Q: The target is an N-acetyltransferase domain-containing protein with this sequence: MEQIQELESARLRLRPWRDTDLAEFAAMCADPQVMRYFPKSLSRLESASVIGRFRGHFAEHGYGFWAVERKDTGAFIGFTGLSQIGFKAHFAPAVEIGWRLDPKHWGVGYASEAAWAVLRCAFDRLALDQVVSFTTEANVPSQKVMQAIGMQRDMAGDFEHPGLEPGHPLSKHVLYRISRAQWLETLHG

The starting minibinder is: MDLEKLKKTNPKEYKEVLADFAEELLKELEEEGNYSFAYFIRHASNDTLPEVYKEWVKEKKRKRRRR

Folding the sequences together gives this model.
């Protein structure tokens, strides 16, 4: 098993998960503001299981959701990264990009900055052809991040997330995509 | 118990400890009515269970010290 490669941006380090991250991560996952667009908040054990799943993805695939740390303070602020889609969807098989940051660190462009570093890993190191992202239609802040990193909404790609009951308020999702070609155009533009 | 050491020195016992843990946690979750987390644990990979086990043990120690 190779060591997990860290990623960097101007202000952030995307690094392996540490045991000490659980306390802050669990506080995030218990926070209704953070979990607004997800079916429920998580217990501490549930949060530990999420970290375990992220570590497992790294062990199996060599990439996953990194812990995000501020360089200036060393503070853990959340996660961002890549994951293979584990459910049936019209766009699967696919690799998604996602993020979730502590509200204390919102409003300064950290999600976009971290996500950009992740896209570079996806297209350069991993040589992926495309990356997708999806969220509820109401989650405008996440959609703005998708747009900021050059992703475009697939207007024909709306779907019902199969992990939720039909008719659930959070079931309807919008789909964004970015191809390697589109990403390379962003670098030149 | 040090799961990382056990994994290296006795892989069969390691798997048994994790299986026993998963069974005990499932009983607790079903008693609490937390069926969604129980479903997740029932289908969790070997990479996920150790992280949950470590935290579960810490919670059991805290509860034991308070009672």
């Amino acid at each position: 098993m190779e060591q997990i490669q860290e990623l960097e941006s101007a202000r952030l380090r995307l690094r392996p998960w540490r045991d000490t991250d659980l306390a802050e991560f669990a506080a995030m996952c218990a926070d209704p503001q953070v979990m607004r667009y997800f079916p429920k908040s998580l217990s501490r054990l549930e949060s530990a299981s999420v970290i375990g799943r992220f570590r497992g993805h790294f062990a199996e695939h060599g990439y996953g959701f990194w812990a995000v740390e501020r360089k200036d303070t060393g503070a853990f602020i959340g996660f961002t990264g890549l994951s293979q889609i584990g459910f049936k969807a019209h766009f699967a098989p696919a690799v998604e990009i996602g993020w979730r940051l502590d509200p204390k660190h919102w409003g300064v462009g950290y999600a976009s900055e971290a996500a950009w570093a992740v896209l570079r890993c996806a297209f350069d190191r991993l040589a992926l052809d495309q990356v997708v992202s999806f969220t509820t239609e109401a989650n405008v802040p996440s959609q703005k991040v998708m747009q900021a990193i050059g992703m475009q909404r697939d207007m024909a790609g709306d779907f019902e997330h199969p992990g939720l009951e039909p008719g659930h308020p959070l079931s309807k999702h919008v789909l964004y995509r970015i191809s390697r070609a589109q990403w390379l155009e962003t670098l030149h533009g | 118990m040090d799961l990382e050491k056990l994994k290296k020195t006795n892989p069969k016992e390691y798997k048994e400890v994790l299986a026993d843990f998963a069974e005990e946690l499932l009983k607790e979750l079903e008693e609490e009515g937390n069926y969604s987390f129980a479903y997740f644990i029932r289908h969790a990979s070997n990479d996920t269970l150790p992280e949950v086990y470590k935290e579960w043990v810490k919670e059991k120690k805290r509860k034991r010290r308070r009672r």

A: All structures and outcomes here are computed predictions, not measurements, and real binding may differ.

Q: What does the binder mutation E51Y do?

A: Predicted affinity is about unchanged, so the starting design stays. In binder helix 4, E51 forms a salt bridge with target R55 but sits near the negative charge of target D19. Tyrosine still touches target G52 and R55 while giving up both the attraction and the repulsion, which may cancel out.

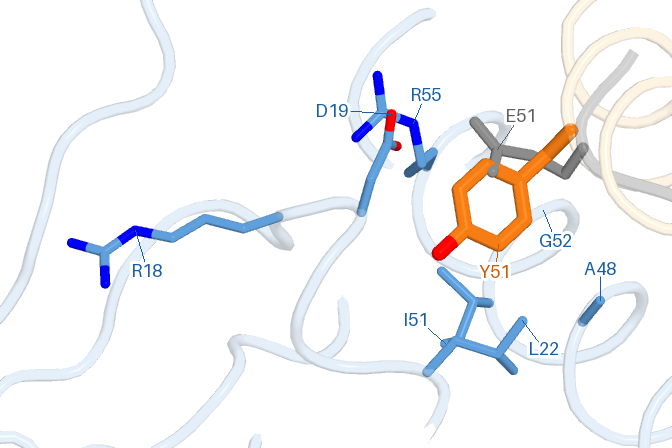
E51Y, with the old side chain in gray, the new one in orange and target residues, including D19, G52 and R55, in blue. In every panel, a dashed line is a polar contact in that particular model; a bond that most other predictions lack is treated as absent in the text.

Q: What about S36W, F37N and D47N together?

A: Predicted affinity decreases sharply. Originally, binder F37 in helix 3 rests against target L45, E46 and S49, binder S36 grazes target K40, and the binder's loop residue D47 meets target G56. The mutant cannot be placed reliably on the target, and no single mutation can be blamed.

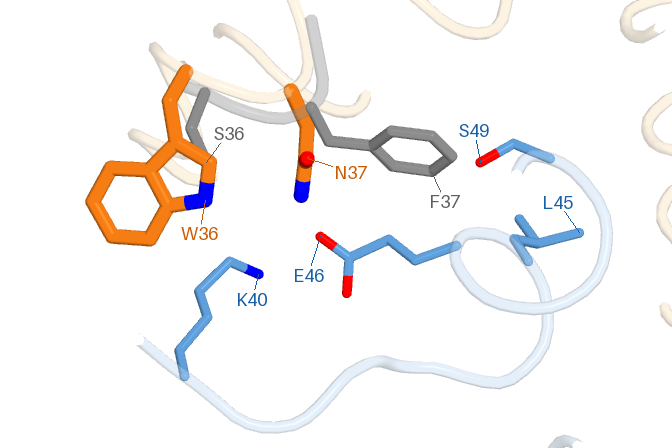
F37N and S36W overlaid on the earlier pose, near target K40, L45, E46 and S49.

Q: How does T48L fare?

A: It is predicted to be deleterious. T48, in binder helix 4, lies against target S49 and G52, and with leucine the binding mode becomes uncertain. Such small target residues let a helix approach closely, perhaps leaving too little room for a longer side chain.

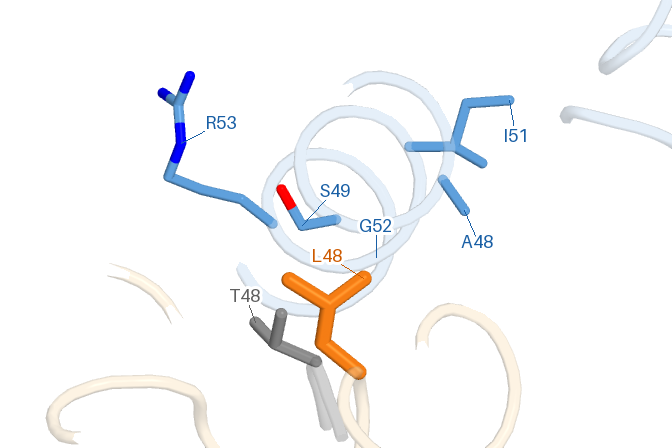
T48L overlaid on the earlier pose, near target S49, G52 and R53.

Q: And F37V with V52I and K54Q?

A: This design shows a large decrease in predicted affinity. It alters binder F37 and two helix 4 residues: V52, which touches target S49, and K54, which pairs with target D19. Glutamine cannot form that salt bridge, but without a dependable complex the cause stays unresolved.

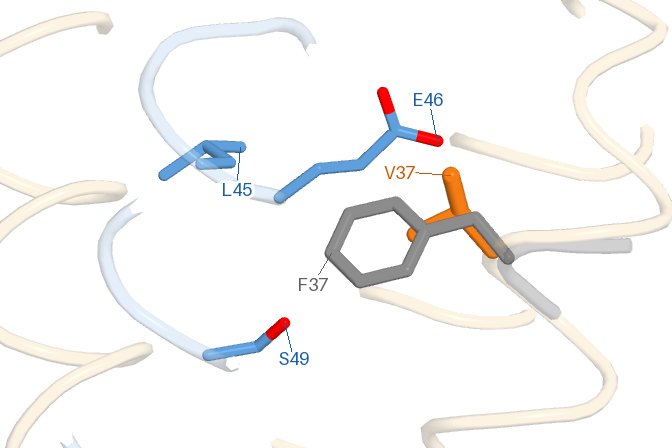
F37V overlaid on the earlier pose, beside target L45, E46 and S49.

Q: What happens with N34S, S36P and F40Y?

A: The combination is predicted to be strongly deleterious. Binder N34 and S36 only skim the target, whereas F40 leans on target S49 and R53. No trustworthy arrangement emerges afterward. Proline could disturb binder helix 3, though its effect is not isolated.

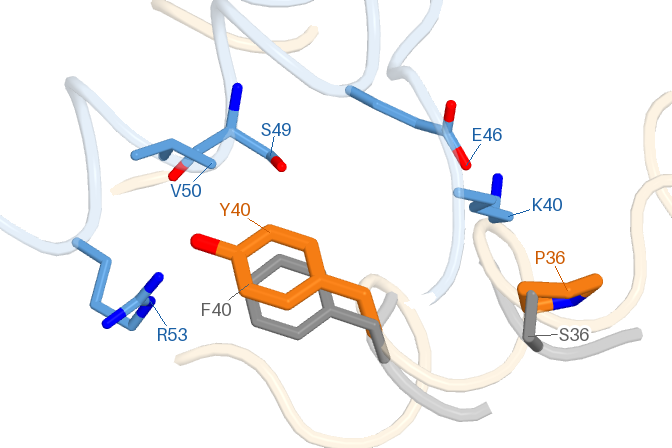
F40Y and S36P overlaid on the earlier pose, near target K40, S49 and R53.

Q: What does F40E do alone?

A: Predicted affinity increases, making this the best design so far. The binder trades the ring's contacts with target S49 and R53 for a salt bridge to R53, suggesting that a complementary charge suits this arginine better than an aromatic face. Binder E55 also shifts its packing from target R44 and L45 to A48.

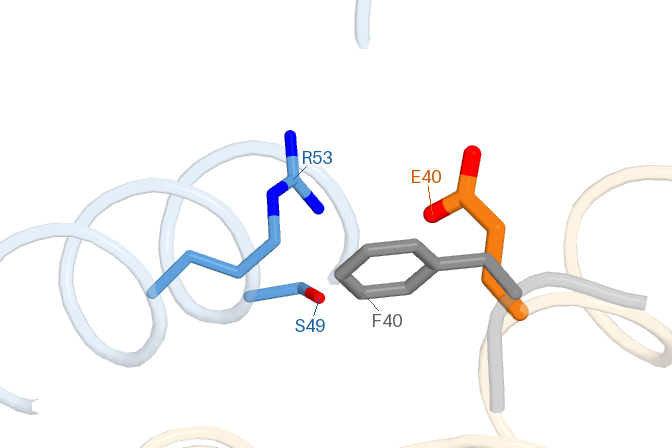
F40E beside target S49 and R53.

Q: With E40 in place, what about F37Q?

A: Predicted affinity decreases steeply. The binder loses the ring that covers target L45, E46 and S49, and its position becomes uncertain. A flexible, polar glutamine is probably a poor partner for the target's leucine.

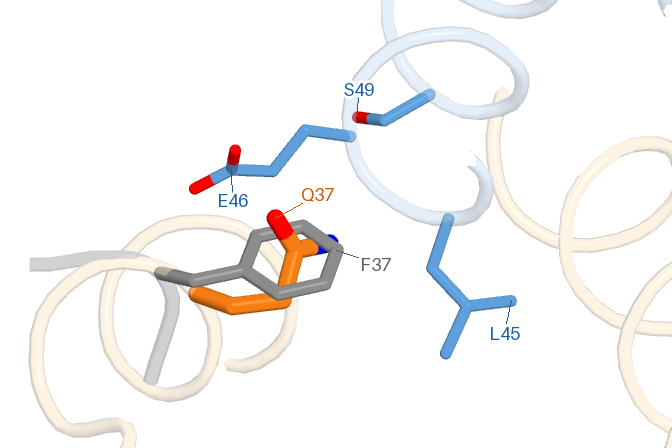
F37Q beside target L45, E46 and S49.

Q: And F37M?

A: Methionine is predicted to be deleterious. It keeps contact with target L45 and E46 but misses S49, so hydrophobicity alone seems not to replace the broad ring.

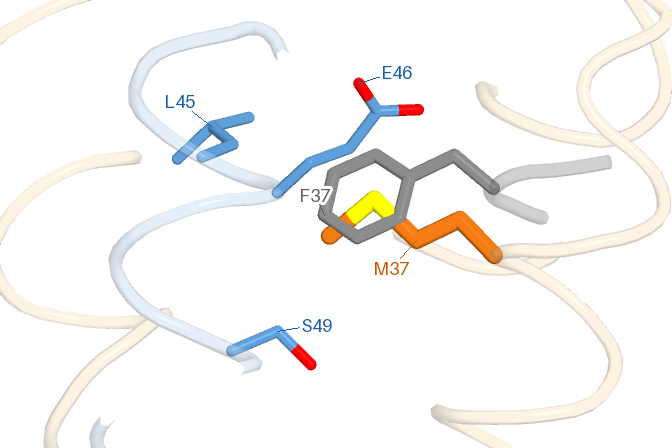
F37M with target L45, E46 and S49.

Q: How does D47Y turn out?

A: It is predicted to be beneficial and joins F40E in the best design so far. From the binder loop, aspartate touches only target G56, while tyrosine also reaches A59. Glycine and alanine leave a shallow patch on the target helix that a flat ring can plausibly cover.

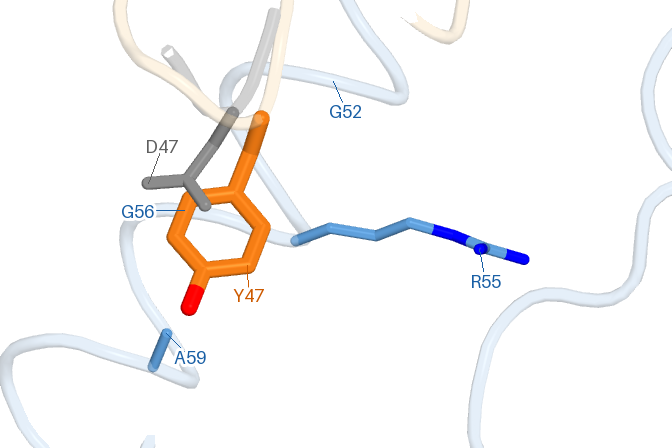
D47Y near target R55, G56 and A59.

Q: What does F37L do to that design?

A: Predicted affinity decreases, so F37 stays. Like methionine, leucine meets target L45 and E46 but not S49. Binder E40 gains a hydrogen bond to target S49, apparently too little to compensate.

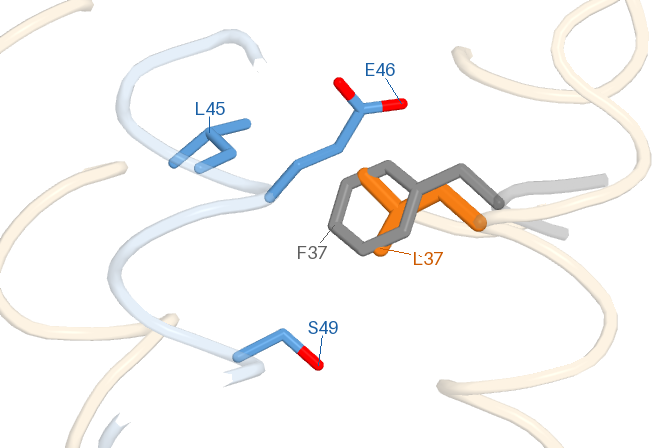
F37L alongside target L45, E46 and S49.

Q: What about S36K?

A: This mutation is predicted to be neutral and is not kept. Binder S36 only brushes target K40, and lysine finds no lasting contact, so there seems to be little to lose.

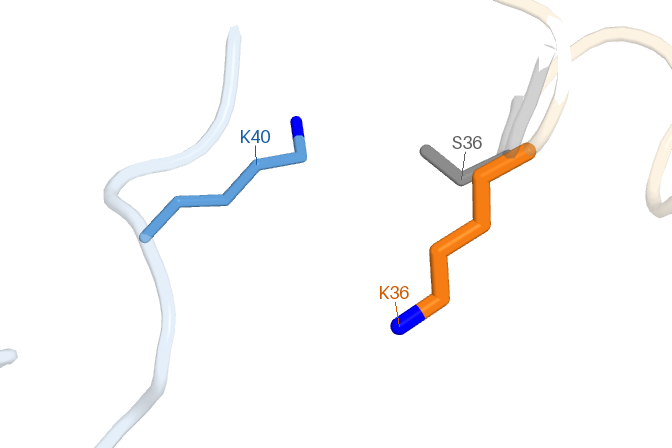
S36K near target K40.

Q: How do Y47M, E51Q and E59R fare together?

A: They are predicted to be highly deleterious, and the complex is no longer well defined. The binder gives up its ring over target G56 and A59 and its charged partner for target R55, and puts arginine where E59 touches target L45. Any of these could contribute.

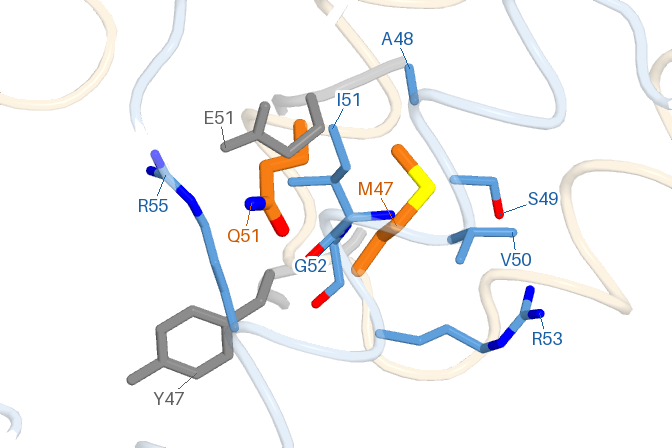
E51Q and Y47M overlaid on the earlier pose, with target A48, G52 and R55.

Q: And N34S, Y47H and V52M?

A: Predicted affinity decreases greatly. Binder H47 still reaches target G56 and A59, but S34 loses faint contacts with target K40 and E46, and M52 keeps target L45 and S49 while losing A48. Target L45 also gains binder L25 as a neighbor and loses binder E59. These modest shifts do not clearly explain so large a drop.

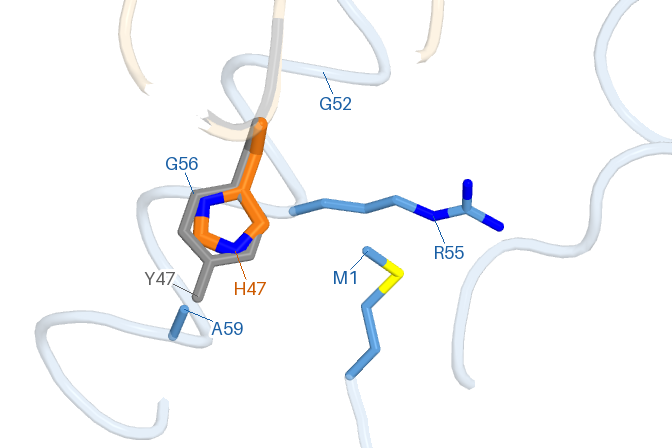
Y47H near target R55, G56 and A59.

Q: What comes of E23K, T48V and E59Q?

A: Predicted affinity increases, and all three enter the best design so far. Binder T48 by now touches only target S49, whereas valine meets S49, G52 and R53. Binder Q59 keeps the contact with target L45, and K23, in binder helix 2, has no steady target partner. Valine, a nonpolar match for threonine's shape, may fit where the longer leucine does not, but its contribution is not isolated.

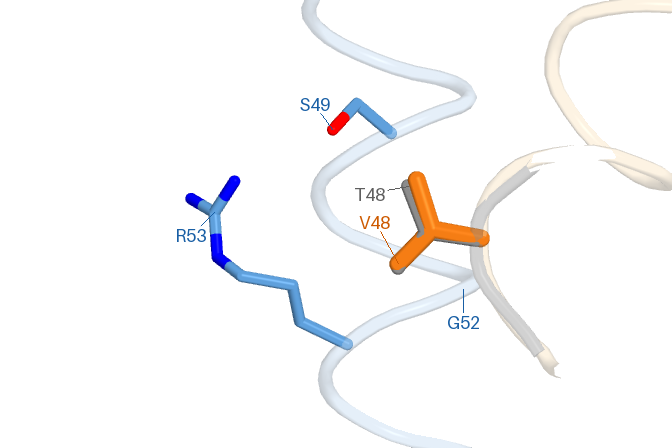
T48V beside target S49, G52 and R53.

Q: What does Y47M do by itself?

A: It is predicted to be deleterious. Binder Y47 now spans target R55, G56 and A59, and methionine retains only R55 and G56. This supports the idea that the ring's wider coverage matters.

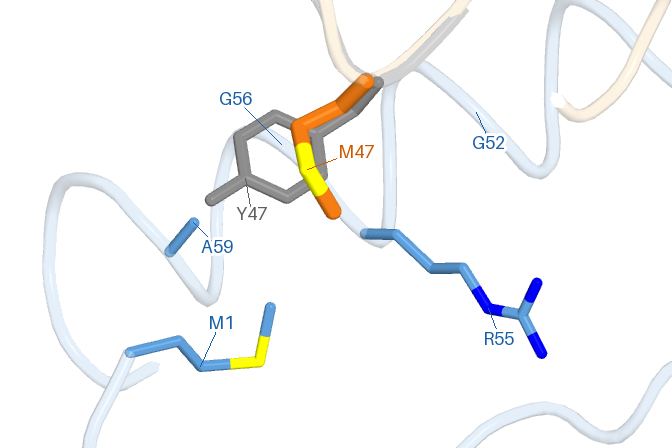
Y47M with target R55, G56 and A59.

Q: What about E4D, S36E and R65K?

A: Predicted affinity holds roughly steady, and the mutations are not carried forward. Binder E36 gains a salt bridge to target K40, but the one between binder E40 and target R53 disappears. Binder D4, in helix 1, approaches the like-charged target D19, and binder position 65 has no lasting contact either way. Gains and losses may balance.

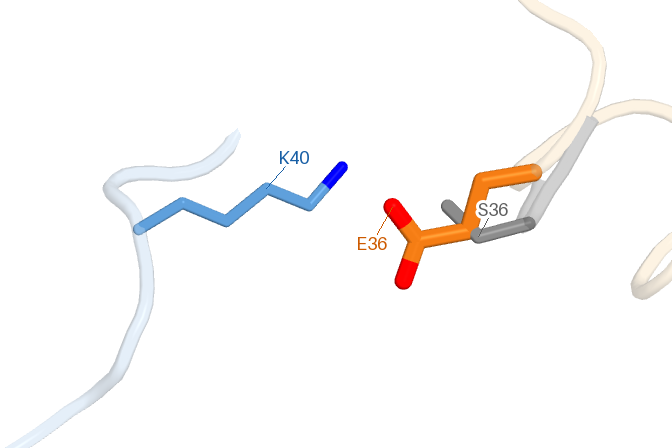
S36E beside target K40.

Q: And V52A?

A: Predicted affinity decreases. Binder V52 nestles against target L45, A48 and S49, while alanine scarcely reaches L45 and A48, probably leaving a gap. Target L45 also exchanges its contact with binder Q59 for one with binder L25.

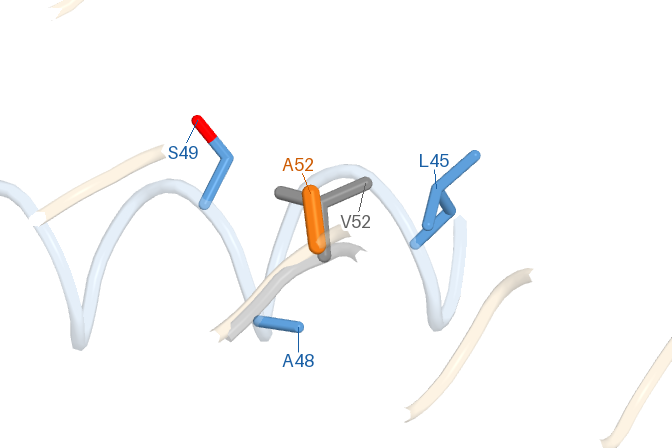
V52A near target L45, A48 and S49.

Q: Which design is best overall?

A: The one carrying E23K, F40E, D47Y, T48V and E59Q. Its predicted affinity is far above that of the start, and its interface is modelled with confidence.

Its sequence is: MDLEKLKKTNPKEYKEVLADFAKELLKELEEEGNYSFAYEIRHASNYVLPEVYKEWVKQKKRKRRRR

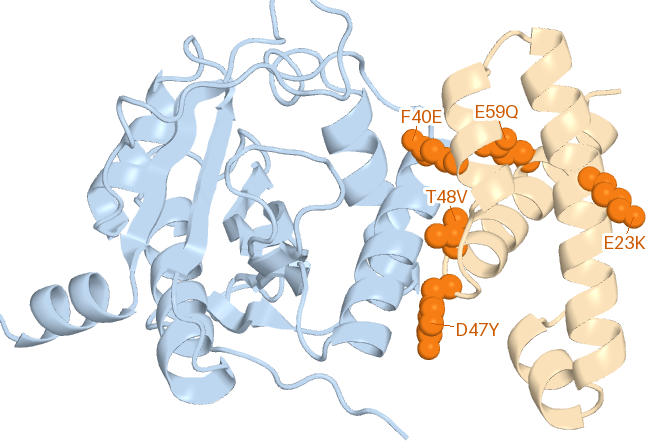
The whole final complex, with the target in pale blue, the binder in pale orange and side chains that differ from the start as orange spheres.

Q: What does this target want from a binder?

A: The predictions favor close packing along the target helix from L45 to A59. On the binder, that means phenylalanine at 37 over target L45, E46 and S49, tyrosine at 47 over target R55, G56 and A59, and compact valines at 48 and 52, though V48 is supported only in combination. Binder W56 and Q59 add cover for target L45.

Around this core, they favor complementary charges, most clearly binder E40 against target R53. Binder E51, K54 and E55 also pair with target R55, D19 and R44, respectively, although tyrosine is tolerated at 51. They argue against replacing the binder's rings at 37 and 47, putting leucine at 48 or shrinking 52 to alanine, and show no clear gain from a charge at 36.